Q: The target is a RelE/StbE family mRNA interferase toxin from a Bacteroidota type II toxin-antitoxin system: MGKYKLTFSSKFKKDFKKHQYNPKEVSALMDILGLLTDGGAQAIPDKFKAHKLLGNYKGLWECHVLPDLLLIWDQEDVPFKEIHLIRLGTHSQLFY

The starting antibody Fv, numbered sequentially along each chain, is: VH: QVQLQQPGAELVKPGASVKLSCKASGYTFDFSMMHWVKQRPGRGLEWIGRIDLDDGETKYNEKFKSKATLTVDKPSSTAYMQLSSLTSEDSAVYYCARRELLGFGLLDYWGQGTTVTVSS VL: QAVVTQESALTTSPGETVTLTCRSSTGAVEDDHFPNWVQEKPDHLFTGLIGGLNRRMPGVPARFSGSLIGNKAALTITGAQTEDEAIYFCALLYKEDWVFGGGTKLTVL

Structure prediction before any mutation:
């Protein structure tokens, strides 16, 4: 598995700032970001429920960093392996 | 390599203001915070506040809200702290220190400090 | 309003293990205080060592480790070296405000 370059949207930055002082959320997120860097969506264990989204986020990936903390990203494998972090939050925060 | 450049010294008069600079190099400026810290002999370190280097959002220690104003100039990668209505209690060494936002809140790189001396 | 308390001074010898502590006036130190450890060497040379959840900065020697011991944050130096002689500050996060301890002067003889 080749490594992915991670980039961050401005919305992701704002989302993360709401969670930055929760050590469990930060730790869980960093673990997921390490897995994404190493192998993208394919590196995410099944328990985090990584899958492609439909509807407003069609074509983007989602996983459960924690039961009520979702990460949404865009993944490109060609011409270069890149992951663009889009959103972080609860289902209600991200889907209205 | 991350570097934070601060002027070495500022001599100012009581009642005046001073604007301290902290020029950053060696990292992506816009996904980190700049913190400011005051050091006086025998008083340890005091956290003054921080500024988001991308959007200019600030948070201040309540003790310093009327004393300090934090700003940033993104094109020059420079953070600023203005200290107003100076008194002898403001004589101290002032540091800028970087916090990488995505992570565990570590103040990893520090400037060398600016010594502010308030005297008539 | 919170006060963070550290030993004012400690003395150790090369090769010995020494532990510096960081106590909160508000109660037990927990991981949501994001304990940070910073080293000050002459002349006003500050560097970050340990971040919250006990994360070492790149380039910091493995002999430095952070932990929670009892109700305190702790910095342990396993096999102290003469260059470790410095002042060590801890900082604790209270919501969005950082509070520094008074610093511990470590002497290595």
């Amino acid at each position: 598995m080749g490594k992915y370059k991670l980039t961050f949207s401005s919305k992701f930055k704002k989302d993360f700032k709401k969670h930055q002082y929760n050590p469990k959320e930060v730790s869980a997120l960093m673990d997921i970001l390490g897995l994404l860097t190493d192998g993208g969506a394919q590196a995410i264990p099944d328990k985090f429920k990584a899958h492609k989204l439909l509807g407003n986020y069609k074509g983007l990936w989602e996983c459960h960093v924690l039961p009520d903390l979702l990460l949404i990203w865009d993944q490109e494998d060609v011409p270069f392996k890149e992951i663009h972090l889009i959103r972080l939050g609860t289902h209600s925060q991200l889907f209205y | 390599q991350v570097q934070l450049q601060q002027p070495g010294a500022e001599l100012v008069k009581p009642g005046a203001s001073v604007k301290l600079s902290c020029k950053a190099s060696g990292y992506t400026f816009d996904f980190s915070m700049m913190h400011w810290v005051k050091q006086r002999p025998g008083r340890g370190l005091e956290w003054i506040g921080r500024i988001d280097l991308d959007d200019g959002e600030t948070k201040y220690n309540e003790k310093f809200k009327s004393k300090a104003t934090l700003t940033v100039d993104k094109p020059s990668s420079t953070a600023y702290m203005q200290l107003s209505s100076l008194t002898s209690e403001d004589s101290a060494v002032y540091y800028c220190a970087r916090r990488e936002l995505l992570g565990f809140g570590l103040l990893d790189y520090w400037g060398q400090g600016t010594t502010v001396t308030v005297s008539s | 309003q919170a006060v963070v308390t550290q030993e004012s001074a400690l003395t150790t010898s090369p090769g010995e293990t020494v532990t510096l502590t960081c106590r909160s006036s508000t109660g037990a130190v927990e991981d949501d205080h994001f304990p940070n450890w910073v080293q000050e060497k002459p002349d006003h040379l500050f560097t970050g060592l340990i971040g919250g959840l006990n994360r070492r900065m790149p380039g910091v020697p493995a002999r430095f480790s952070g932990s929670l011991i009892g109700n305190k944050a702790a910095l342990t130096i396993t096999g102290a070296q003469t260059e470790d002689e410095a002042i060590y500050f801890c900082a604790l996060l209270y919501k969005e405000d950082w509070v520094f301890g008074g610093g511990t002067k470590l002497t290595v003889l």

A: Every structure and outcome here is a computed prediction, not a measurement.

Q: Light-chain Lys95 grazes target Tyr21. Which way does predicted affinity move with K95F?

A: Nowhere; it stays put. Phenylalanine also only brushes Tyr21, probably too lightly to matter.

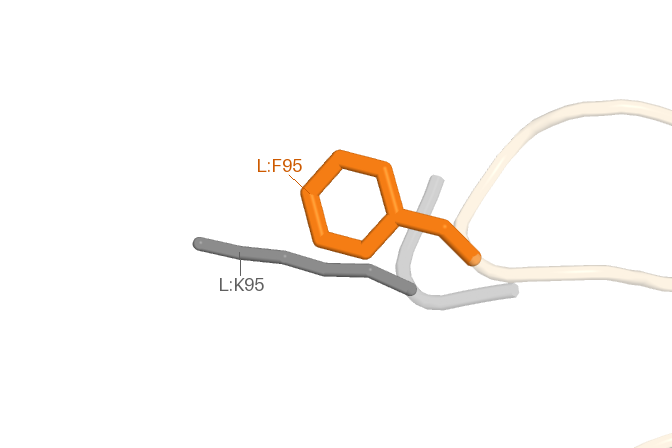
Light-chain K95F, with the old side chain gray and the new orange; target residues, blue elsewhere, are too distant to appear. These views use one predicted model apiece and draw its polar contacts as dashes; the discussion ignores those that don't recur across predictions.

Q: Heavy-chain Phe104, in CDR-H3, rests against target Val26, Ser27 and Met30. What's the likely effect of F104Y?

A: A predicted gain in binding, making this mutant the current lead. Tyrosine touches the same helical residues, so the contacts don't explain the added hydroxyl's benefit.

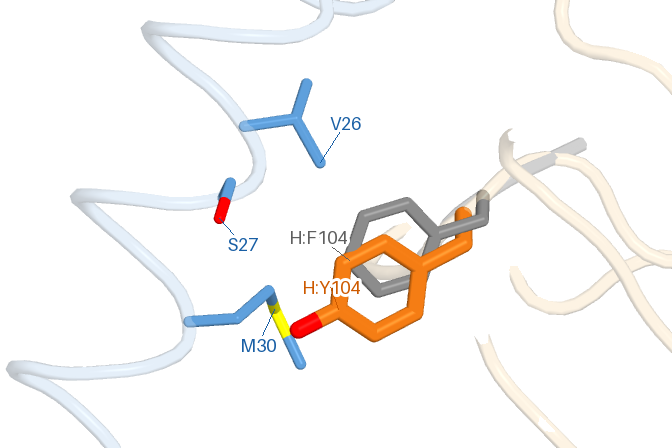
Heavy-chain F104Y beside target Val26, Ser27 and Met30.

Q: Heavy-chain Arg99 hydrogen-bonds to target Gln20, while Gly103 in the same loop skims target Phe16, Val26 and Met30. Is R99D with G103Y predicted to out-bind the current lead?

A: No, it falls short. Asp99 has no stable contact, and Tyr103 only grazes Met30. Heavy-chain Phe31 reaches target Phe16, but heavy-chain Asp54, Leu101 and Tyr104 lose target Lys13, Phe16 and Ser27, respectively. The charge reversal or the added bulk may shift the loop.

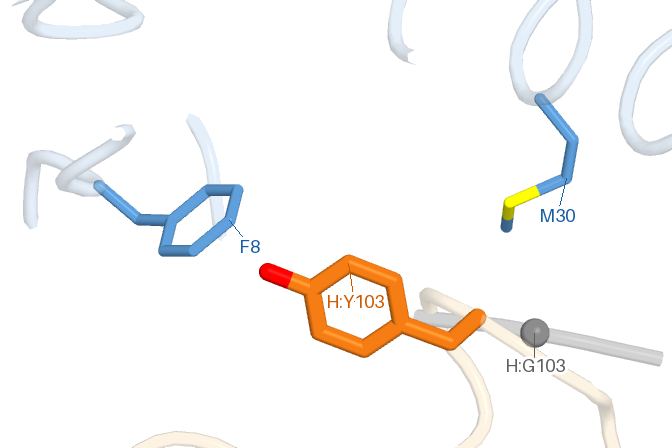
Heavy-chain G103Y with target Phe8 and Met30.

Q: Heavy-chain Phe31 contacts target Phe8 and Lys13, and heavy-chain Leu102 nestles against target Phe8, Phe12 and Phe16. Where does predicted affinity go with F31L and L102R?

A: Sharply downward, and the mutant cannot be placed reliably on the target. Pushing a charge into a hydrophobic patch is a plausible cause, though neither mutation is tested alone.

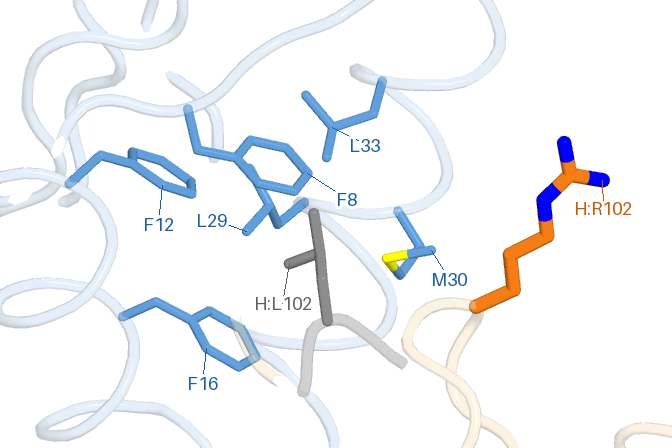
Heavy-chain L102R overlaid on the earlier design's pose, with target Phe8, Phe12, Phe16 and Leu33.

Q: Heavy-chain Asp52, in CDR-H2, forms a salt bridge with target Lys17. What is D52E likely to do?

A: It is expected to weaken binding. Glutamate bridges to both target Lys13 and Lys17, so the contacts don't account for the loss. The longer side chain may fit less comfortably.

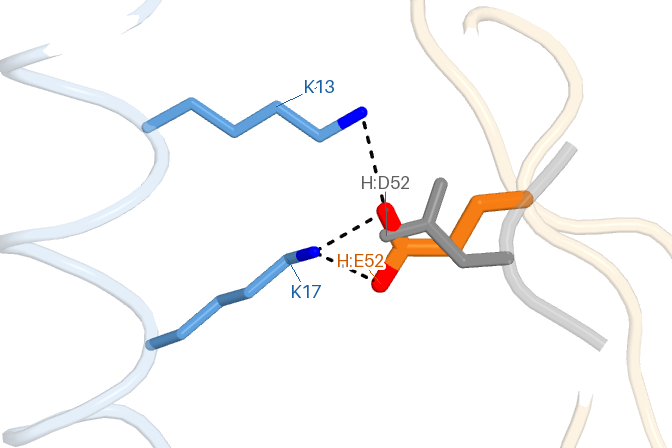
Heavy-chain D52E with target Lys13 and Lys17.

Q: Light-chain Phe34, in CDR-L1, lies against target Tyr21, Asn22 and Pro23. Can F34L beat the current lead?

A: No, a tie is predicted. Leucine keeps Tyr21 and Pro23, suggesting a smaller hydrophobic side chain suffices. Heavy-chain Phe31 also gains target Phe12, and heavy-chain Arg99 hydrogen-bonds to Tyr21.

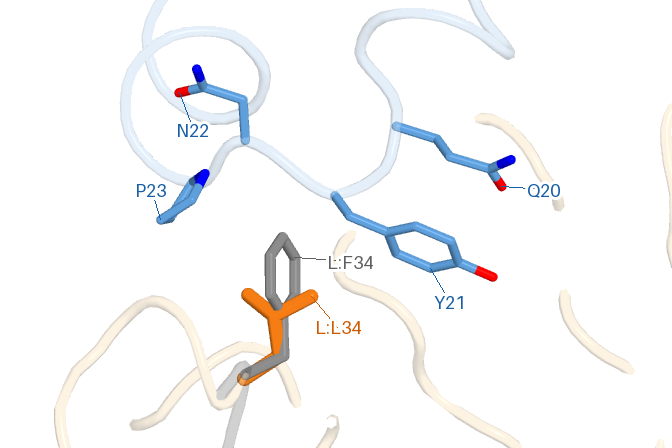
Light-chain F34L beside target Tyr21, Asn22 and Pro23.

Q: Light-chain Glu96, in CDR-L3, sits against target Tyr21. Which direction does modelled affinity take with E96M?

A: Downward. Methionine still meets Tyr21, while light-chain Phe34 trades target Asn22 for Val26. Glutamate's charge may suit this site, but the contacts give no clear explanation.

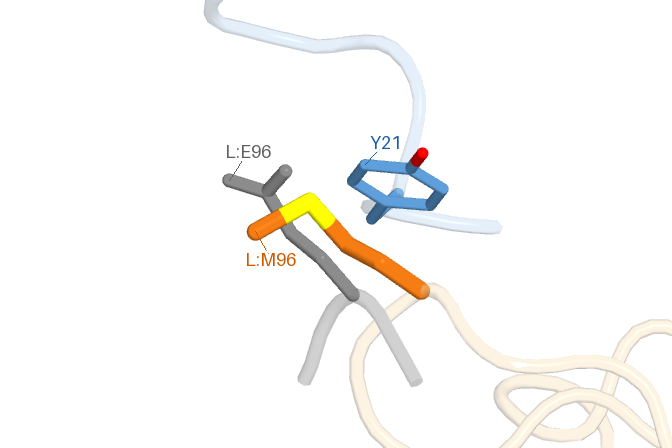
Light-chain E96M beside target Tyr21.

Q: Heavy-chain Met33, in CDR-H1, brushes target Lys17 and Gln20, and heavy-chain Leu53 has no consistent target contact. What's the likely effect of M33Y with L53N?

A: Predicted binding improves, so both join F104Y in the current lead. Tyr33 makes the same glancing contacts and Asn53 still has no steady partner, leaving both the reason and the responsible mutation unclear.

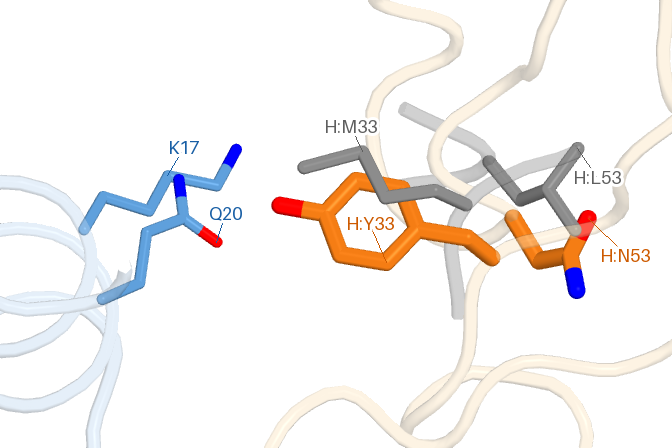
Heavy-chain M33Y and L53N with target Lys17 and Gln20.

Q: Heavy-chain Leu102 touches target Phe8, Phe12 and Phe16, and light-chain Lys95 skims target Tyr21. Is L102Y with K95R expected to out-bind the current lead?

A: No, it ties. Tyr102 keeps the phenylalanines and adds target Met30, while Arg95 holds no contact. Heavy-chain Tyr104 gains a hydrogen bond to target Asp31 but loses target Val26, and heavy-chain Leu101 loses Phe8. These exchanges may cancel out.

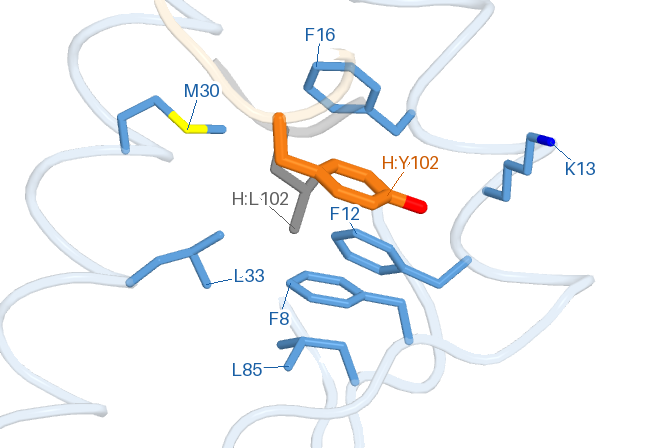
Heavy-chain L102Y among target Phe8, Phe12, Phe16 and Met30.

Q: In light-chain CDR-L2, Arg55 hydrogen-bonds to target Ser27 and forms a salt bridge with target Asp31, while light-chain Met57 has no regular partner. How does predicted affinity move with R55K and M57V?

A: It stays put. Neither new residue engages the target steadily, and light-chain Phe34 loses target Asn22. The arginine's polar contacts apparently contribute little.

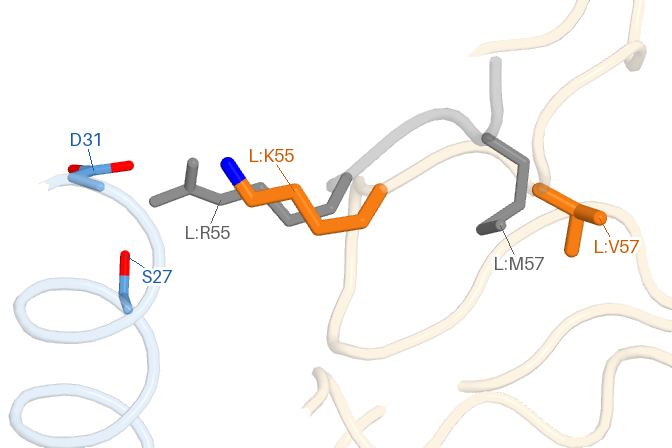
Light-chain R55K and M57V with target Ser27 and Asp31.

Q: Heavy-chain Tyr104 covers target Val26, Ser27 and Met30, and light-chain Asp31 touches target Pro23. What should Y104M with D31M do?

A: No real change is expected. The heavy-chain methionine keeps Val26 and Ser27, the light-chain one keeps Pro23, and light-chain Arg55 gains a hydrogen bond to Ser27's backbone. Methionine's flexibility may preserve enough packing.

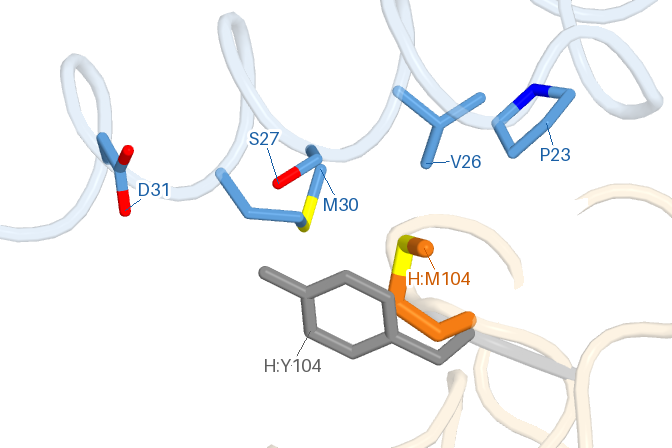
Heavy-chain Y104M with target Val26, Ser27 and Met30.

Q: Heavy-chain Glu57 forms a salt bridge with target Lys17. Can E57Y beat the current lead when paired with heavy-chain Y104F, over target Val26, Ser27 and Met30?

A: No, the prediction is a tie. Tyr57 has no lasting contact, while Phe104 keeps tyrosine's partners. The bridge seems dispensable, although reversing the earlier F104Y gain could mask a benefit from E57Y.

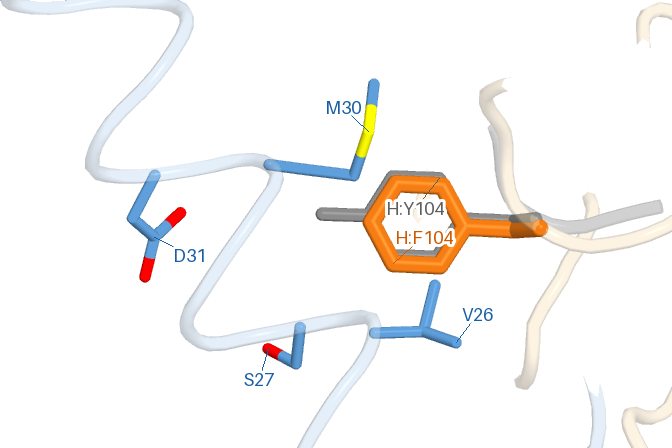
Heavy-chain Y104F with target Val26, Ser27, Met30 and Asp31.

Q: Heavy-chain Gly103 grazes target Phe16, Val26 and Met30, and light-chain Phe34 meets target Tyr21, Asn22 and Pro23. Which way does computed affinity go with G103I and F34I?

A: Steeply downward. Ile103 makes no stable contact and Ile34 keeps only Tyr21, though heavy-chain Asp54 gains packing against target Lys13. CDR-H3 may need glycine's small size or flexibility, or isoleucine may fit position 34 worse than leucine does.

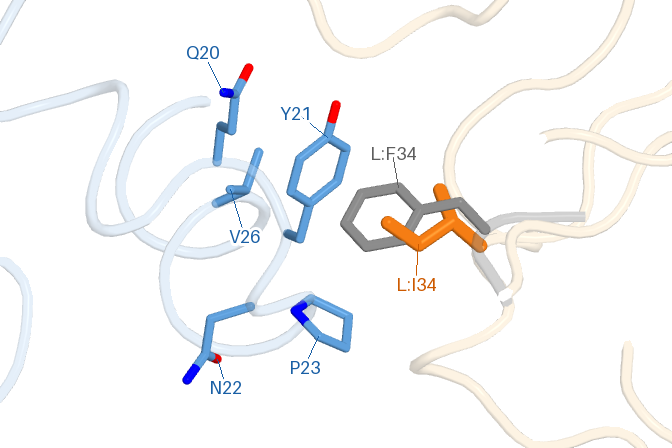
Light-chain F34I with target Tyr21, Asn22 and Pro23.

Q: Light-chain Asp31 rests on target Pro23, and light-chain Lys95 just reaches target Tyr21. What's the likely effect of D31E with K95S?

A: Predicted binding stays about the same. Glu31 preserves the charge and the Pro23 contact, and Ser95 gives up a touch that is probably too faint to matter.

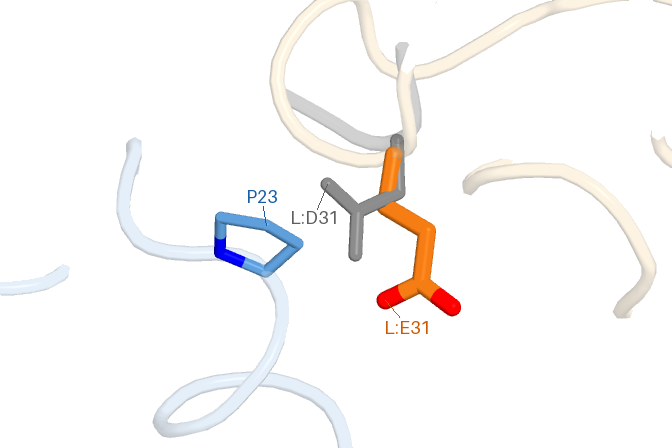
Light-chain D31E beside target Pro23.

Q: Heavy-chain Phe31 now leans on target Phe8, and heavy-chain Gly105 has no steady partner. Is F31D with G105P predicted to out-bind the current lead?

A: Yes, and both mutations are carried forward. Heavy-chain Asp31 keeps Phe8 and adds a salt bridge to target Lys13, while Pro105 meets target Tyr21. Heavy-chain Arg99 gains packing and a hydrogen bond with Tyr21, and heavy-chain Leu102 reaches target Leu33. In exchange, heavy-chain Asp52 and Glu57 lose their respective bridges to target Lys13 and Lys17, and heavy-chain Leu101 loses Phe8. The new charge pair, a proline-stiffened loop or both could be responsible.

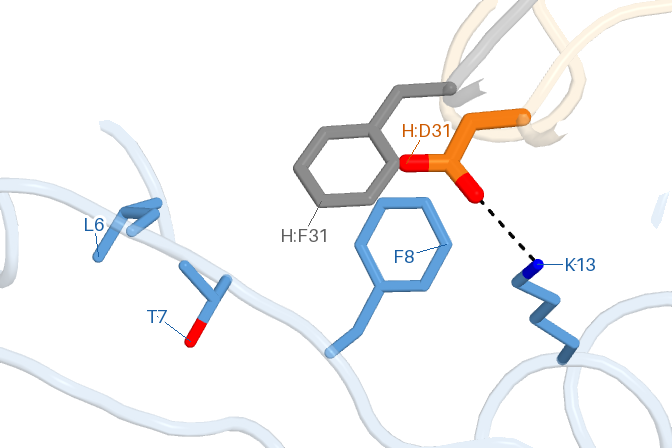
Heavy-chain F31D with target Leu6, Thr7, Phe8 and Lys13.

Q: Heavy-chain Leu102 contacts target Phe8, Phe12, Phe16 and Leu33, and heavy-chain Tyr104 covers target Val26, Ser27 and Met30. Where does predicted affinity move with L102I and Y104S?

A: It holds level. Ile102 keeps the phenylalanines and swaps Leu33 for target Lys13, while Ser104 only brushes Val26 and Met30. Heavy-chain Asp31 and Leu101 lose Phe8 and Phe16, respectively. A backbone hydrogen bond between heavy-chain Asp30 and Lys13, plus heavy-chain Glu57's restored bridge to target Lys17, may compensate.

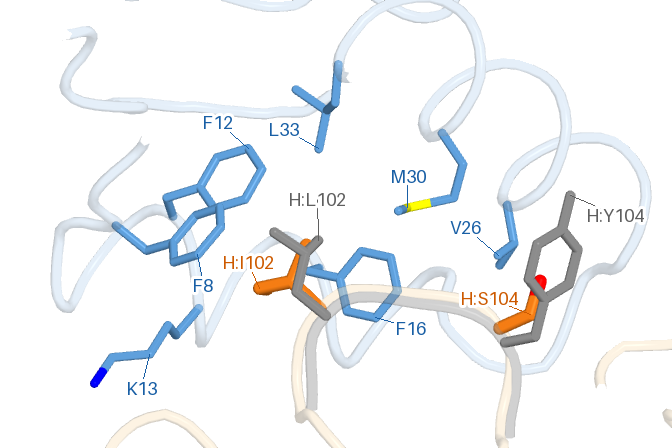
Heavy-chain L102I and Y104S with target Phe8, Phe12, Phe16, Val26 and Met30.

Q: Heavy-chain Leu101 lies along target Lys13, Phe16 and Lys17, and light-chain Phe34 against target Tyr21 and Pro23. What's the likely effect of L101N with F34K?

A: A large predicted loss in binding, with no trustworthy bound arrangement to inspect. Both mutations put polar groups where hydrophobic side chains pack, so either could be the cause.

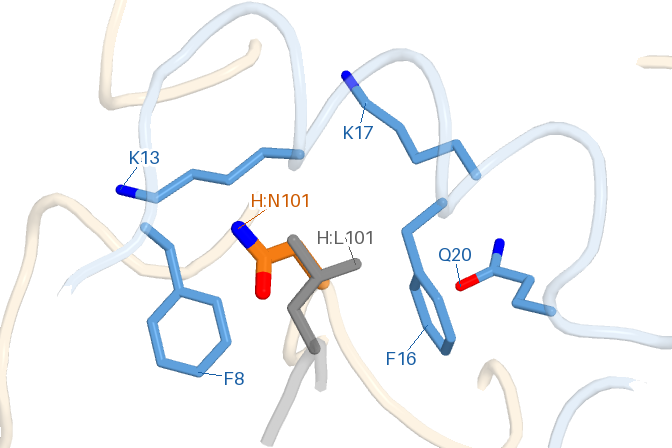
Heavy-chain L101N with target Lys13, Phe16 and Lys17.

Q: Heavy-chain Arg99 hydrogen-bonds to target Gln20 and Tyr21 and presses against the latter, while light-chain Glu30 has no consistent contact. Can R99Q with E30T beat the current lead?

A: No, it is predicted to tie. Neither new residue holds a contact, though heavy-chain Asp30 gains a backbone hydrogen bond with target Lys13. The arginine's contacts appear replaceable.

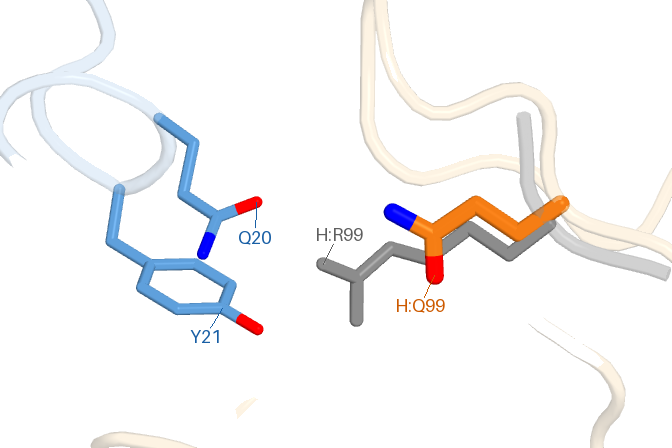
Heavy-chain R99Q with target Gln20 and Tyr21.

Q: Which design comes out best overall?

A: The one carrying heavy-chain F31D, M33Y, L53N, F104Y and G105P, predicted to bind far better than the start, with a confidently modelled interface: VH: QVQLQQPGAELVKPGASVKLSCKASGYTFDDSYMHWVKQRPGRGLEWIGRIDNDDGETKYNEKFKSKATLTVDKPSSTAYMQLSSLTSEDSAVYYCARRELLGYPLLDYWGQGTTVTVSS VL: QAVVTQESALTTSPGETVTLTCRSSTGAVEDDHFPNWVQEKPDHLFTGLIGGLNRRMPGVPARFSGSLIGNKAALTITGAQTEDEAIYFCALLYKEDWVFGGGTKLTVL

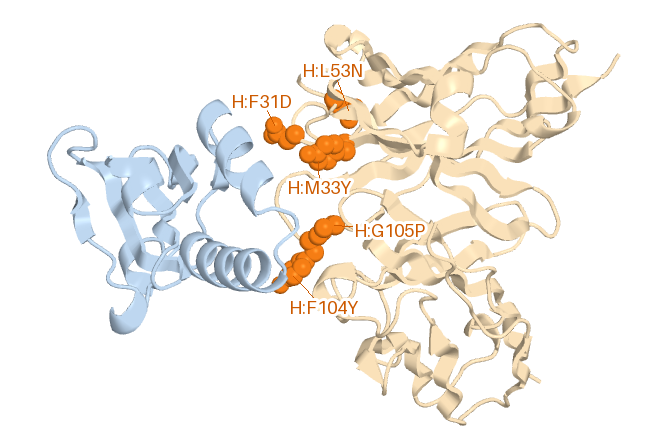
The final complex, with the target pale blue, the binder pale orange and the mutated side chains as orange spheres.

Q: What does this target want from a binder?

A: The predictions favor a hydrophobic CDR-H3, with heavy-chain Leu101 against target Phe16 and heavy-chain Leu102 among target Phe8, Phe12, Phe16 and Leu33. Isoleucine or tyrosine at 102 is tolerated in combined mutants. Over target Val26, Ser27 and Met30, heavy-chain position 104 prefers tyrosine to phenylalanine, though smaller residues tie when paired with other mutations.

They also favor aspartates at heavy-chain 31 and 54 facing target Lys13, and at heavy-chain 52 and 55 facing target Lys17. In the best design, heavy-chain Tyr33 hydrogen-bonds to target Gln20, while heavy-chain Pro105 and light-chain Phe34, Leu93 and Glu96 surround target Tyr21. Light-chain 34 also covers target Pro23 and accepts leucine.

The predictions disfavor heavy-chain D52E and light-chain E96M individually. Combined mutants suggest, less certainly, avoiding aspartate at heavy-chain 99, strongly polar or charged residues at heavy-chain 101 and 102, bulk in place of heavy-chain Gly103, and lysine or isoleucine at light-chain 34.